Designing a nanobody against ribosome hibernation-promoting factor

Our target is a gammaproteobacterial ribosome hibernation-promoting factor of the HPF/YfiA family, or possibly one domain of it: MDVTDALRDYVGEKLSRLERHFDKITNVQVIMEVEKLKQKIEATLRIAGGEIVANAEHEDMYAAIDLLIDKLDRQ

Our starting binder is a nanobody of 123 residues: QVQLVESGGGLVQAGGSLRLSCAASESLSSFSSIGWFRQAPGPEREFVATIAWSLNIEYYRNSVKGRFTISRDNAKNTVYLQMNNMKPEDTAVYYCAARGPRDRGSGPSYKYWGQGTQVTVSS

This is the structural model for those sequences.
């Protein structure tokens, strides 16, 4: 696993800034997968009224995280 | 001064379950993140699951998705790892580790570690 504390901190920072877009986030689960050719991330946000799931992949994990945040931001 | 004490390890057959506990010597609110890492026979320690104080974000490695659940009991200063449908690949020494807000200037390193508890999954 090539996941670092810095990557998790980056995810946390981006999600905290995004929190204003959603009512009452009650739980967030983040799954990270590191492969030589692909870096994958999935997030599940439990909110009032439902659940939002997004995922992304890229050669670089920071880029995968940015793509994920963009997808969540569009919702 | 911060102490983390793991318990709950042992021998389990494949498909079985164990719950690990990590008792902290101070309030869990003192940590920005706390969770579990493991080291199998071999050189690398790997991330398993952590829970961040902010937003209660749970992080999991992909190989434990749907099988392991991290949780906390703030009244008992204890973090748990519920491990279900265990596989031989889960065999490792499991360590509790924590980061505190007091270390915000030192970057994202885990500074507090327990001594580890052995988990062995037989087929």
């Amino acid at each position: 696993m090539d996941v670092t504390d810095a990557l998790r901190d980056y995810v946390g920072e981006k999600l905290s800034r995004l929190e204003r877009h959603f009512d009452k986030i009650t739980n967030v689960q983040v799954i990270m997968e590191v492969e030589k050719l692909k870096q994958k991330i999935e997030a599940t946000l439990r909110i009032a009224g439902g659940e939002i799931v997004a995922n992304a992949e890229h050669e670089d994990m920071y880029a995968a995280i940015d793509l994920l945040i963009d997808k969540l931001d569009r919702q | 001064q911060v102490q983390l004490v793991e318990s709950g390890g042992g021998l389990v057959q494949a498909g079985g379950s164990l719950r690990l506990s990590c008792a902290a010597s101070e309030s869990l609110s003192s940590f920005s993140s706390i969770g579990w890492f493991r080291q199998a026979p071999g050189p690398e320690r790997e991330f398993v699951a952590t829970i961040a104080w902010s937003l209660n974000i749970e992080y999991y490695r992909n190989s434990v998705k749907g099988r392991f659940t991290i949780s906390r009991d703030n009244a008992k200063n204890t973090v748990y790892l519920q491990m279900n449908n265990m596989k031989p690949e889960d065999t490792a020494v499991y360590y509790c580790a924590a980061r505190g807000p007091r270390d915000r200037g030192s970057g994202p390193s885990y500074k507090y570690w327990g001594q580890g508890t052995q988990v062995t999954v037989s087929s």

Numbering runs sequentially along each chain, without an antibody scheme. Every structure and binding change here comes from computational modelling, and none is measured.

The site combines a helix with an exposed strand edge. Binder E58, Y60 and N62 pair their backbones with target V28, V30 and M32, while binder Y59 lies between helix and strand, against target R8, V11 and V30. From CDR3, R99 and Y110 reach the helix's acidic D9 and D5, respectively. Each variant is made from, and compared with, the best design so far, which we call the working design.

We begin with S54G+L55I in CDR2, and predicted binding stays about level. Isoleucine covers target L15 and E19 as leucine does, and glycine gives up only a faint contact with target S16. Binder N56 gains backbone hydrogen bonds to the strand, to no evident benefit. We keep the starting design.

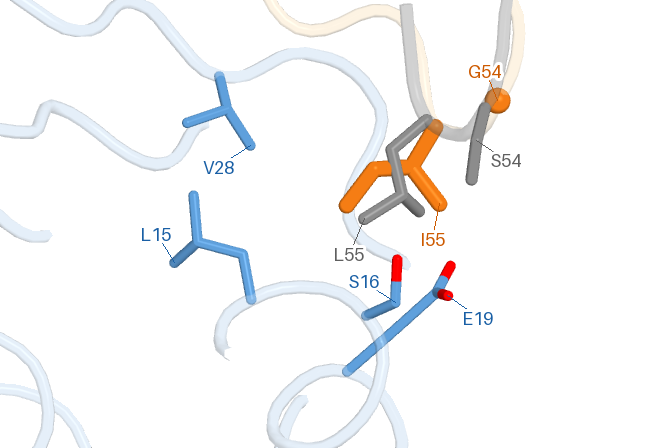
S54G+L55I beside target L15, S16, E19 and V28, with old side chains gray, new ones orange and target residues blue. These views use one predicted model apiece and draw its polar contacts as dashes; some don't hold up in repeat predictions, and the text doesn't count them.

For Y59G+Y110S, the affinity prediction points down. Glycine removes the ring that lies against target R8, V11 and V30, along with its hydrogen bond to the R8 backbone. Serine lets go of target D5, and the binder shifts position. Either missing ring could be responsible.

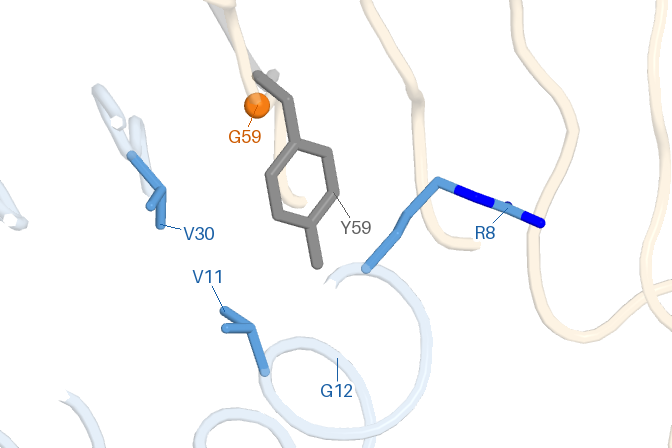
Y59G with target R8, V11, G12 and V30.

The affinity of Y59G+Y110Q is estimated to be far lower than the working design's. The same tyrosines are gone, now with glutamine at binder position 110, and the model cannot place the nanobody reliably. That leaves no contacts to explain the steeper fall.

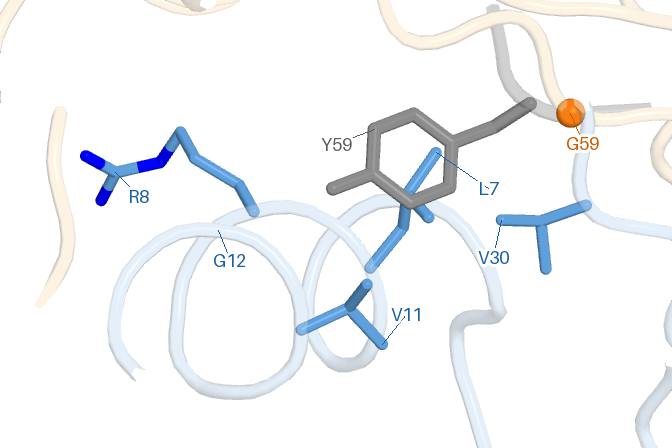
Y59G amid target L7, R8, V11, G12 and V30.

In our screen, E58Y+Y59W is predicted to weaken binding greatly. Binder E58 normally hydrogen bonds to the amides of target N27 and Q29, with Y59 tucked between helix and strand. Larger rings may fit neither place, though no dependable structure emerges to show it.

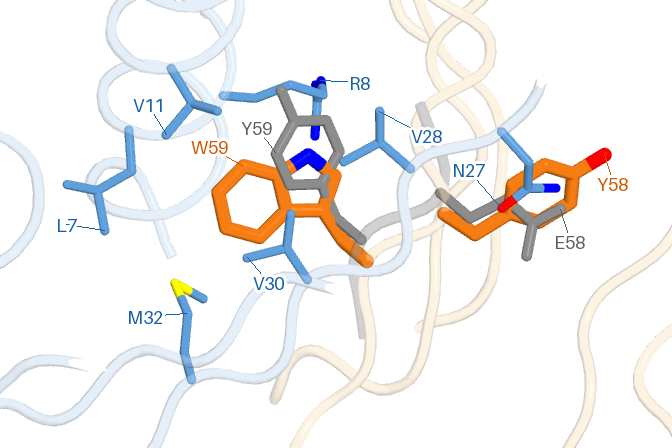
E58Y+Y59W near target R8, V11, N27, V28 and V30.

L55F+E58D+Y59W likely makes a much poorer binder, the model says, and its placement is again uncertain. Aspartate keeps the charge of E58 but is a carbon shorter, so it may fall short of target N27 and Q29. The added bulk at binder positions 55 and 59 could matter just as much.

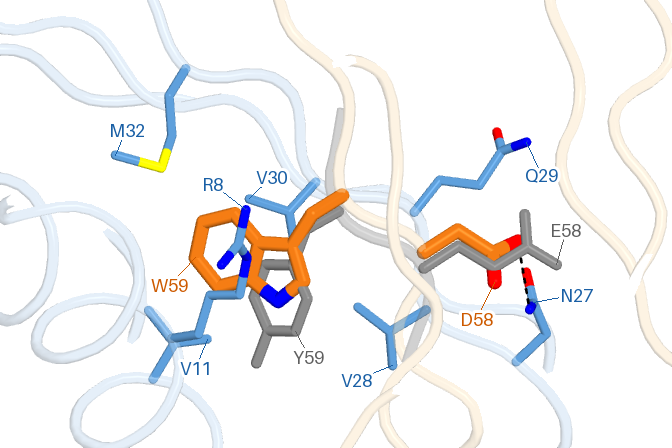
E58D+Y59W near target R8, V11, N27, Q29 and V30.

Our calculations indicate that E58W+P108K strongly disfavors the complex, with no credible bound arrangement. Binder P108 only grazes target D5 and D9, so suspicion falls more on replacing the hydrogen-bonding glutamate with a bulky indole, although the mutations are not separated.

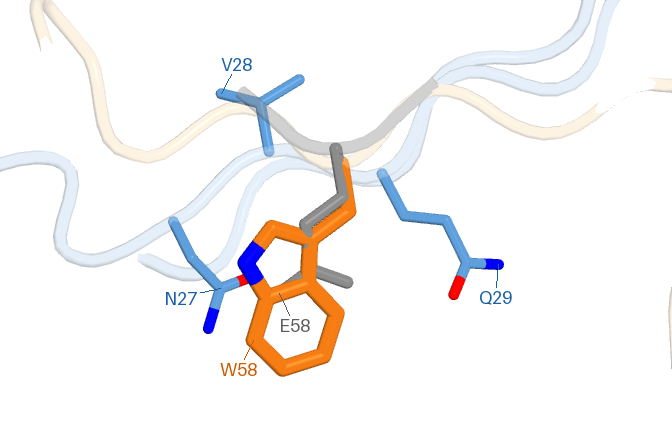
E58W beside target N27, V28 and Q29.

Now R99K+Y110F in CDR3: predicted binding rises sharply, and this becomes the working design. Where arginine pairs with target D9, lysine forms salt bridges with D5 as well. Phenylalanine still rests on D5, suggesting that the tyrosine hydroxyl is dispensable. Elsewhere, binder N56 gains hydrogen bonds to target T26 and N27, while backbone pairing with target M32 is lost. Better charge pairing may contribute, but the gain belongs to the mutations together.

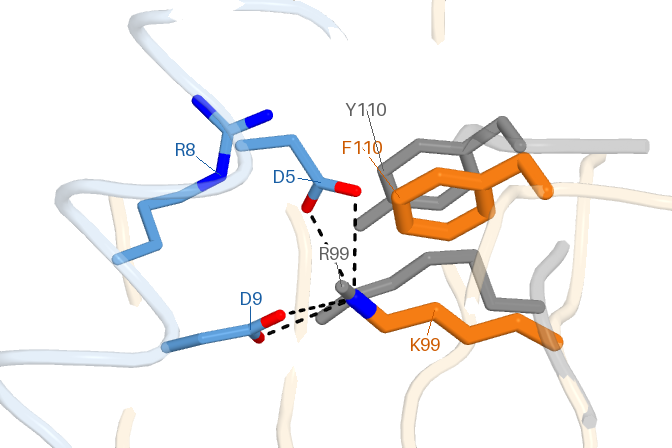
R99K+Y110F with target D5, R8 and D9.

With I57A+E58Q, computed affinity drops. Alanine keeps the contact with target V28 but cannot reach L15. Glutamine preserves the backbone pairing and the hydrogen bond to target N27, yet loses the one to Q29. Even modest changes along this stretch seem costly.

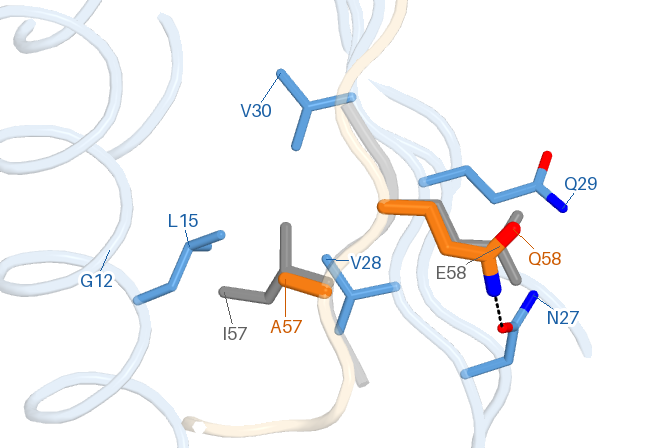
I57A+E58Q near target L15, N27, V28, Q29 and V30.

The I57T+P108G+S109G variant has a higher estimated affinity than the working design, and all three mutations carry forward. Threonine, branched like isoleucine but smaller and more polar, stays on target V28 and releases L15, while binder L55 now reaches V28 too. Removing P108 gives up a contact with target M1. The glycines may let CDR3 settle more comfortably, but the contacts offer no clear explanation.

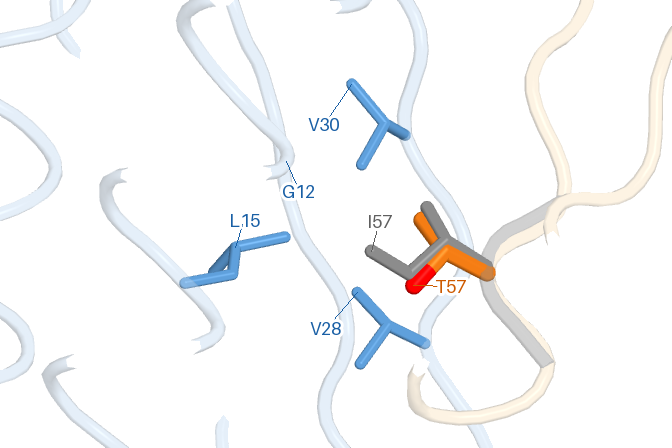
I57T with target G12, L15, V28 and V30.

A52R+T57I+K99R is predicted to weaken binding. The new R52 forms a salt bridge with target D9 and leans on G12, where alanine had no lasting contact, and isoleucine adds target L15 and V30. Against that, binder position 99 loses its bridge to target D5, and binder L55 leaves target I25 and V28. New contacts need not add up to a better interface.

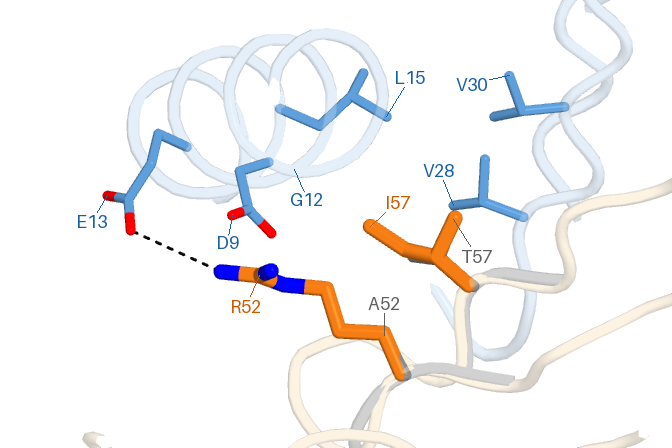
A52R+T57I near target D9, G12, L15, V28 and V30.

D103R+R104K+G108Y is expected to bind on a par with the working design, which we keep. Binder positions 103 and 104 have no stable contact with the target before or after, which may be why even a charge reversal is tolerated. Y108 reaches target M1 without apparent reward.

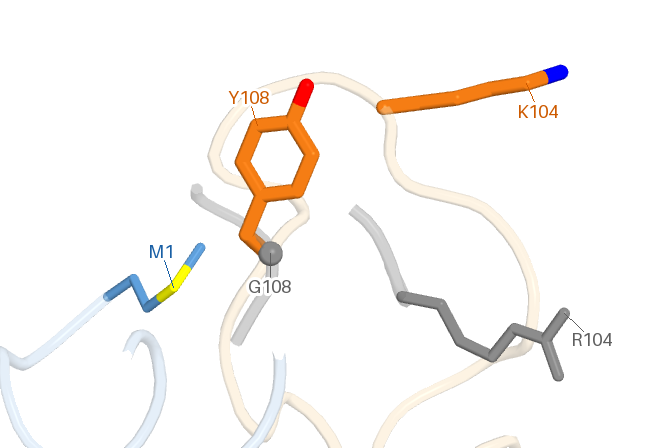
R104K+G108Y with target M1.

By our calculations, T50W+G108K strongly disfavors binding. Threonine merely brushes target R8, whereas tryptophan presses against D5 and R8, and binder F110 loses its place on D5. Perhaps the indole crowds out the phenylalanine. K108 finds no lasting partner, and restored backbone pairing with target M32 does not rescue the variant.

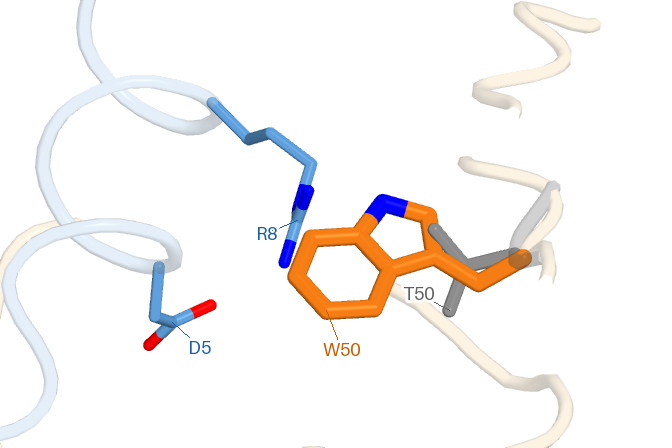
T50W beside target D5 and R8.

Next, S32A+E58Q on the binder: predicted binding goes down. Position 32, in CDR1, stays off the interface. Q58 retains its backbone pairing but loses the side-chain hydrogen bonds to target N27 and Q29. Both variants carrying E58Q fare worse, suggesting that a carboxylate, a strong hydrogen-bond acceptor, suits these amides better.

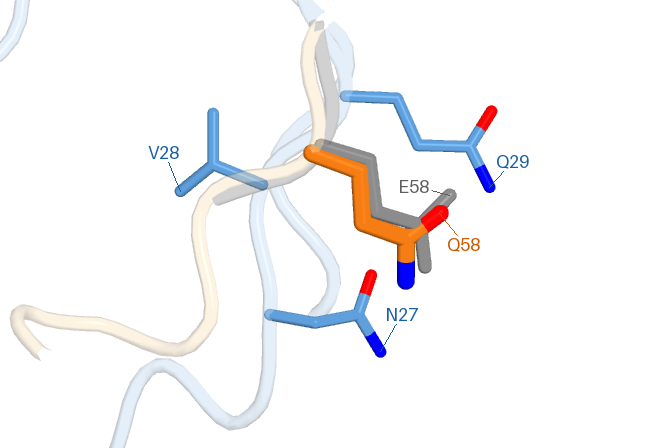
E58Q beside target N27, V28 and Q29.

For Y59Q+G109H, the affinity forecast is lower. Glutamine mimics tyrosine rather well, bonding to the backbone of target R8 and touching V11, V30 and now M32, though it probably fills the space less fully than a ring. Histidine, like glycine, only skims target D5, and binder K99 loses its salt bridge there, another possible cost.

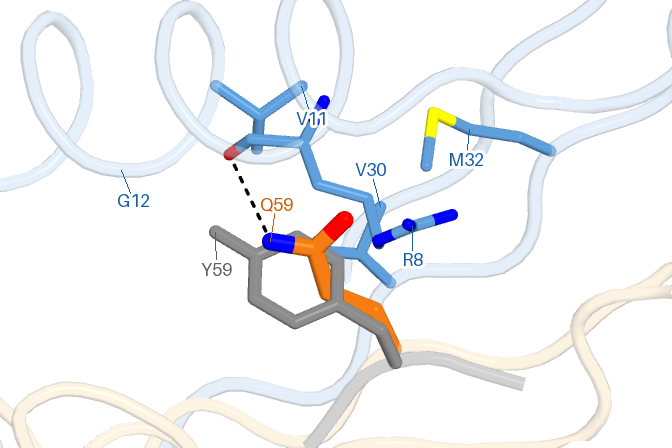
Y59Q amid target R8, V11, G12, V30 and M32.

We estimate the affinity of L55A+Y59S to be far below the working design's. Binder L55 covers target L15, E19, I25 and V28, and Y59 spans helix and strand. Shortening both presumably removes much of the buried nonpolar surface, and the model finds no convincing complex.

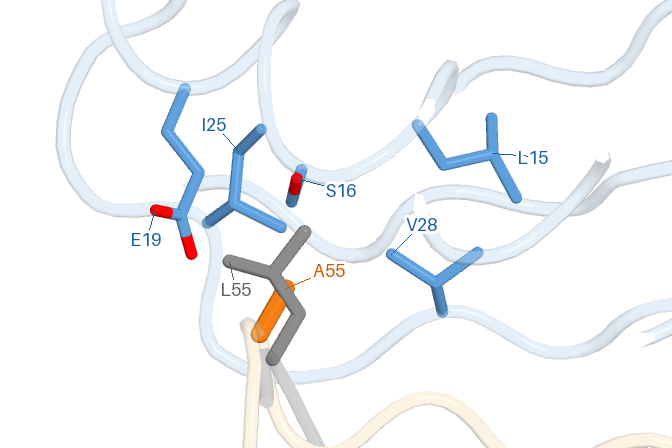
L55A with target L15, S16, E19, I25 and V28.

The screen predicts that T57I+K99E+R104Y weakens binding severely. Salt bridges to target D5 and D9 give way to a glutamate close to D9, making repulsion the natural suspect. Isoleucine regains target L15, but its return again coincides with binder L55 leaving target I25 and V28. Y104 makes no sustained contact.

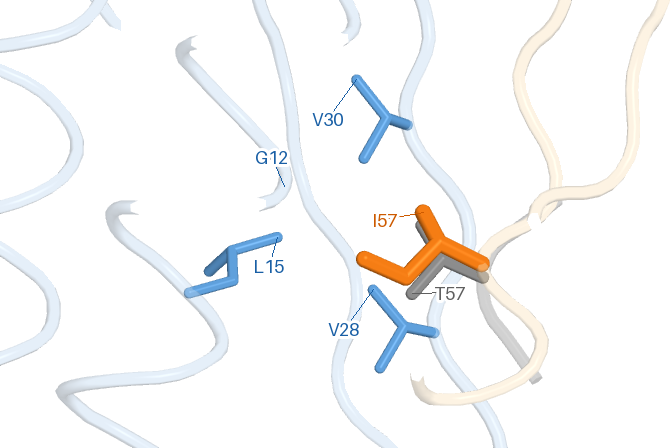
T57I with target G12, L15, V28 and V30.

I34M+K99R is likely a better binder, by prediction, and becomes the working design. Arginine keeps the salt bridge to target D9 but gives up D5, while binder Y60 and N62 recover their backbone pairing with target M32. Binder position 34, in CDR1, remains clear of the target, so any effect of methionine is presumably indirect. We cannot divide the credit, or conclude that lysine is always preferable at 99.

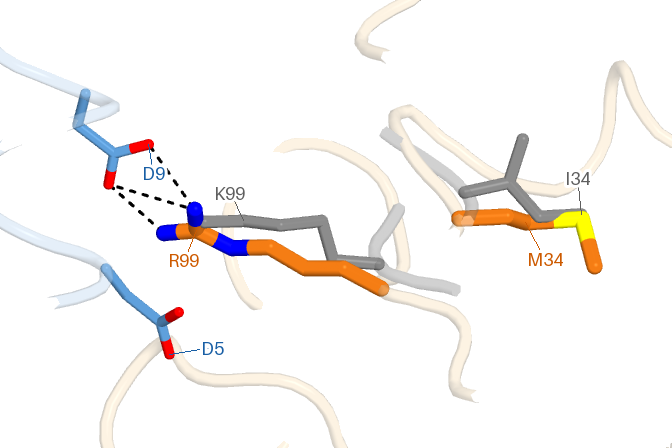
I34M+K99R with target D5 and D9.

Our calculations have Y59N+G109L strongly disfavoring the complex, and yield no trustworthy structure. Asparagine is probably too short and polar to replace the ring against target R8, V11 and V30. Leucine also adds bulk near target D5, where glycine hardly makes contact.

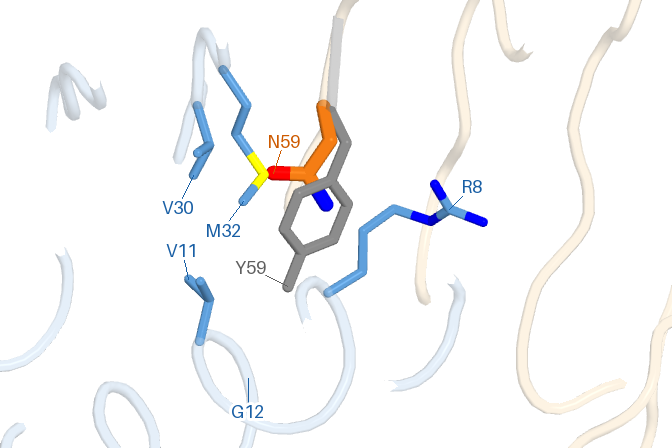
Y59N, laid onto the earlier design's pose, with target R8, V11, G12, V30 and M32.

With T57S+G109Y on the binder, predicted binding falls steeply. Serine lacks threonine's methyl group and scarcely reaches target V28, and binder N56 loses its backbone pairing with that residue. The branched side chain may help seat this stretch of CDR2. Y109 only brushes target D5, though losing glycine could strain its loop.

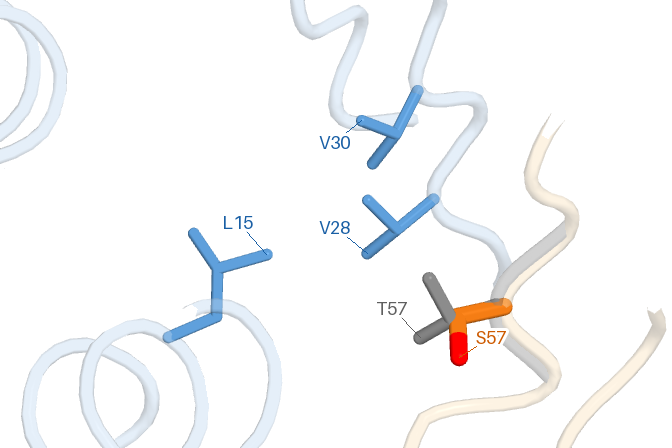
T57S beside target L15, V28 and V30.

The best design overall is therefore I34M+I57T+P108G+S109G+Y110F, with position 99 back at its original arginine. It is predicted to bind far better than the starting nanobody, through a confidently modelled interface.

Here is its sequence: QVQLVESGGGLVQAGGSLRLSCAASESLSSFSSMGWFRQAPGPEREFVATIAWSLNTEYYRNSVKGRFTISRDNAKNTVYLQMNNMKPEDTAVYYCAARGPRDRGSGGGFKYWGQGTQVTVSS

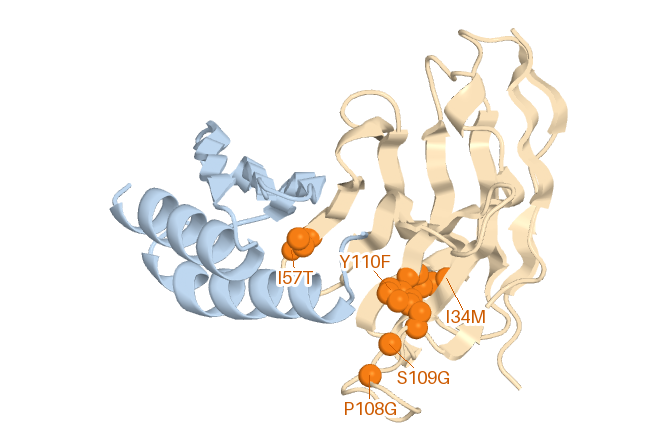
The whole final complex, with the target pale blue, the binder pale orange and side chains that differ from the start as orange spheres.

So what does this target want? The predictions favor a binder that pairs its backbone, at positions 56, 58, 60 and 62, with the target strand from V28 to M32. Along that stretch they favor glutamate at 58 for target N27 and Q29, tyrosine at 59 between helix and strand, an aliphatic side chain at 55 against target L15, and a small branched threonine at 57 on target V28. Framework residues F47, R61 and K65 support the modelled interface, though no variant tests them.

At the helix's acidic D5 and D9, the predictions favor a positive charge at binder position 99 and an aromatic ring at 110. Glycines at 108 and 109 and methionine at 34 accompany gains, but mutations always arrive in groups here, so each individual preference is an inference. The changes to avoid, on these predictions, are replacing binder E58 or Y59, trimming 57 below threonine, putting bulk at 50 or 109, and bringing a negative charge up to target D9.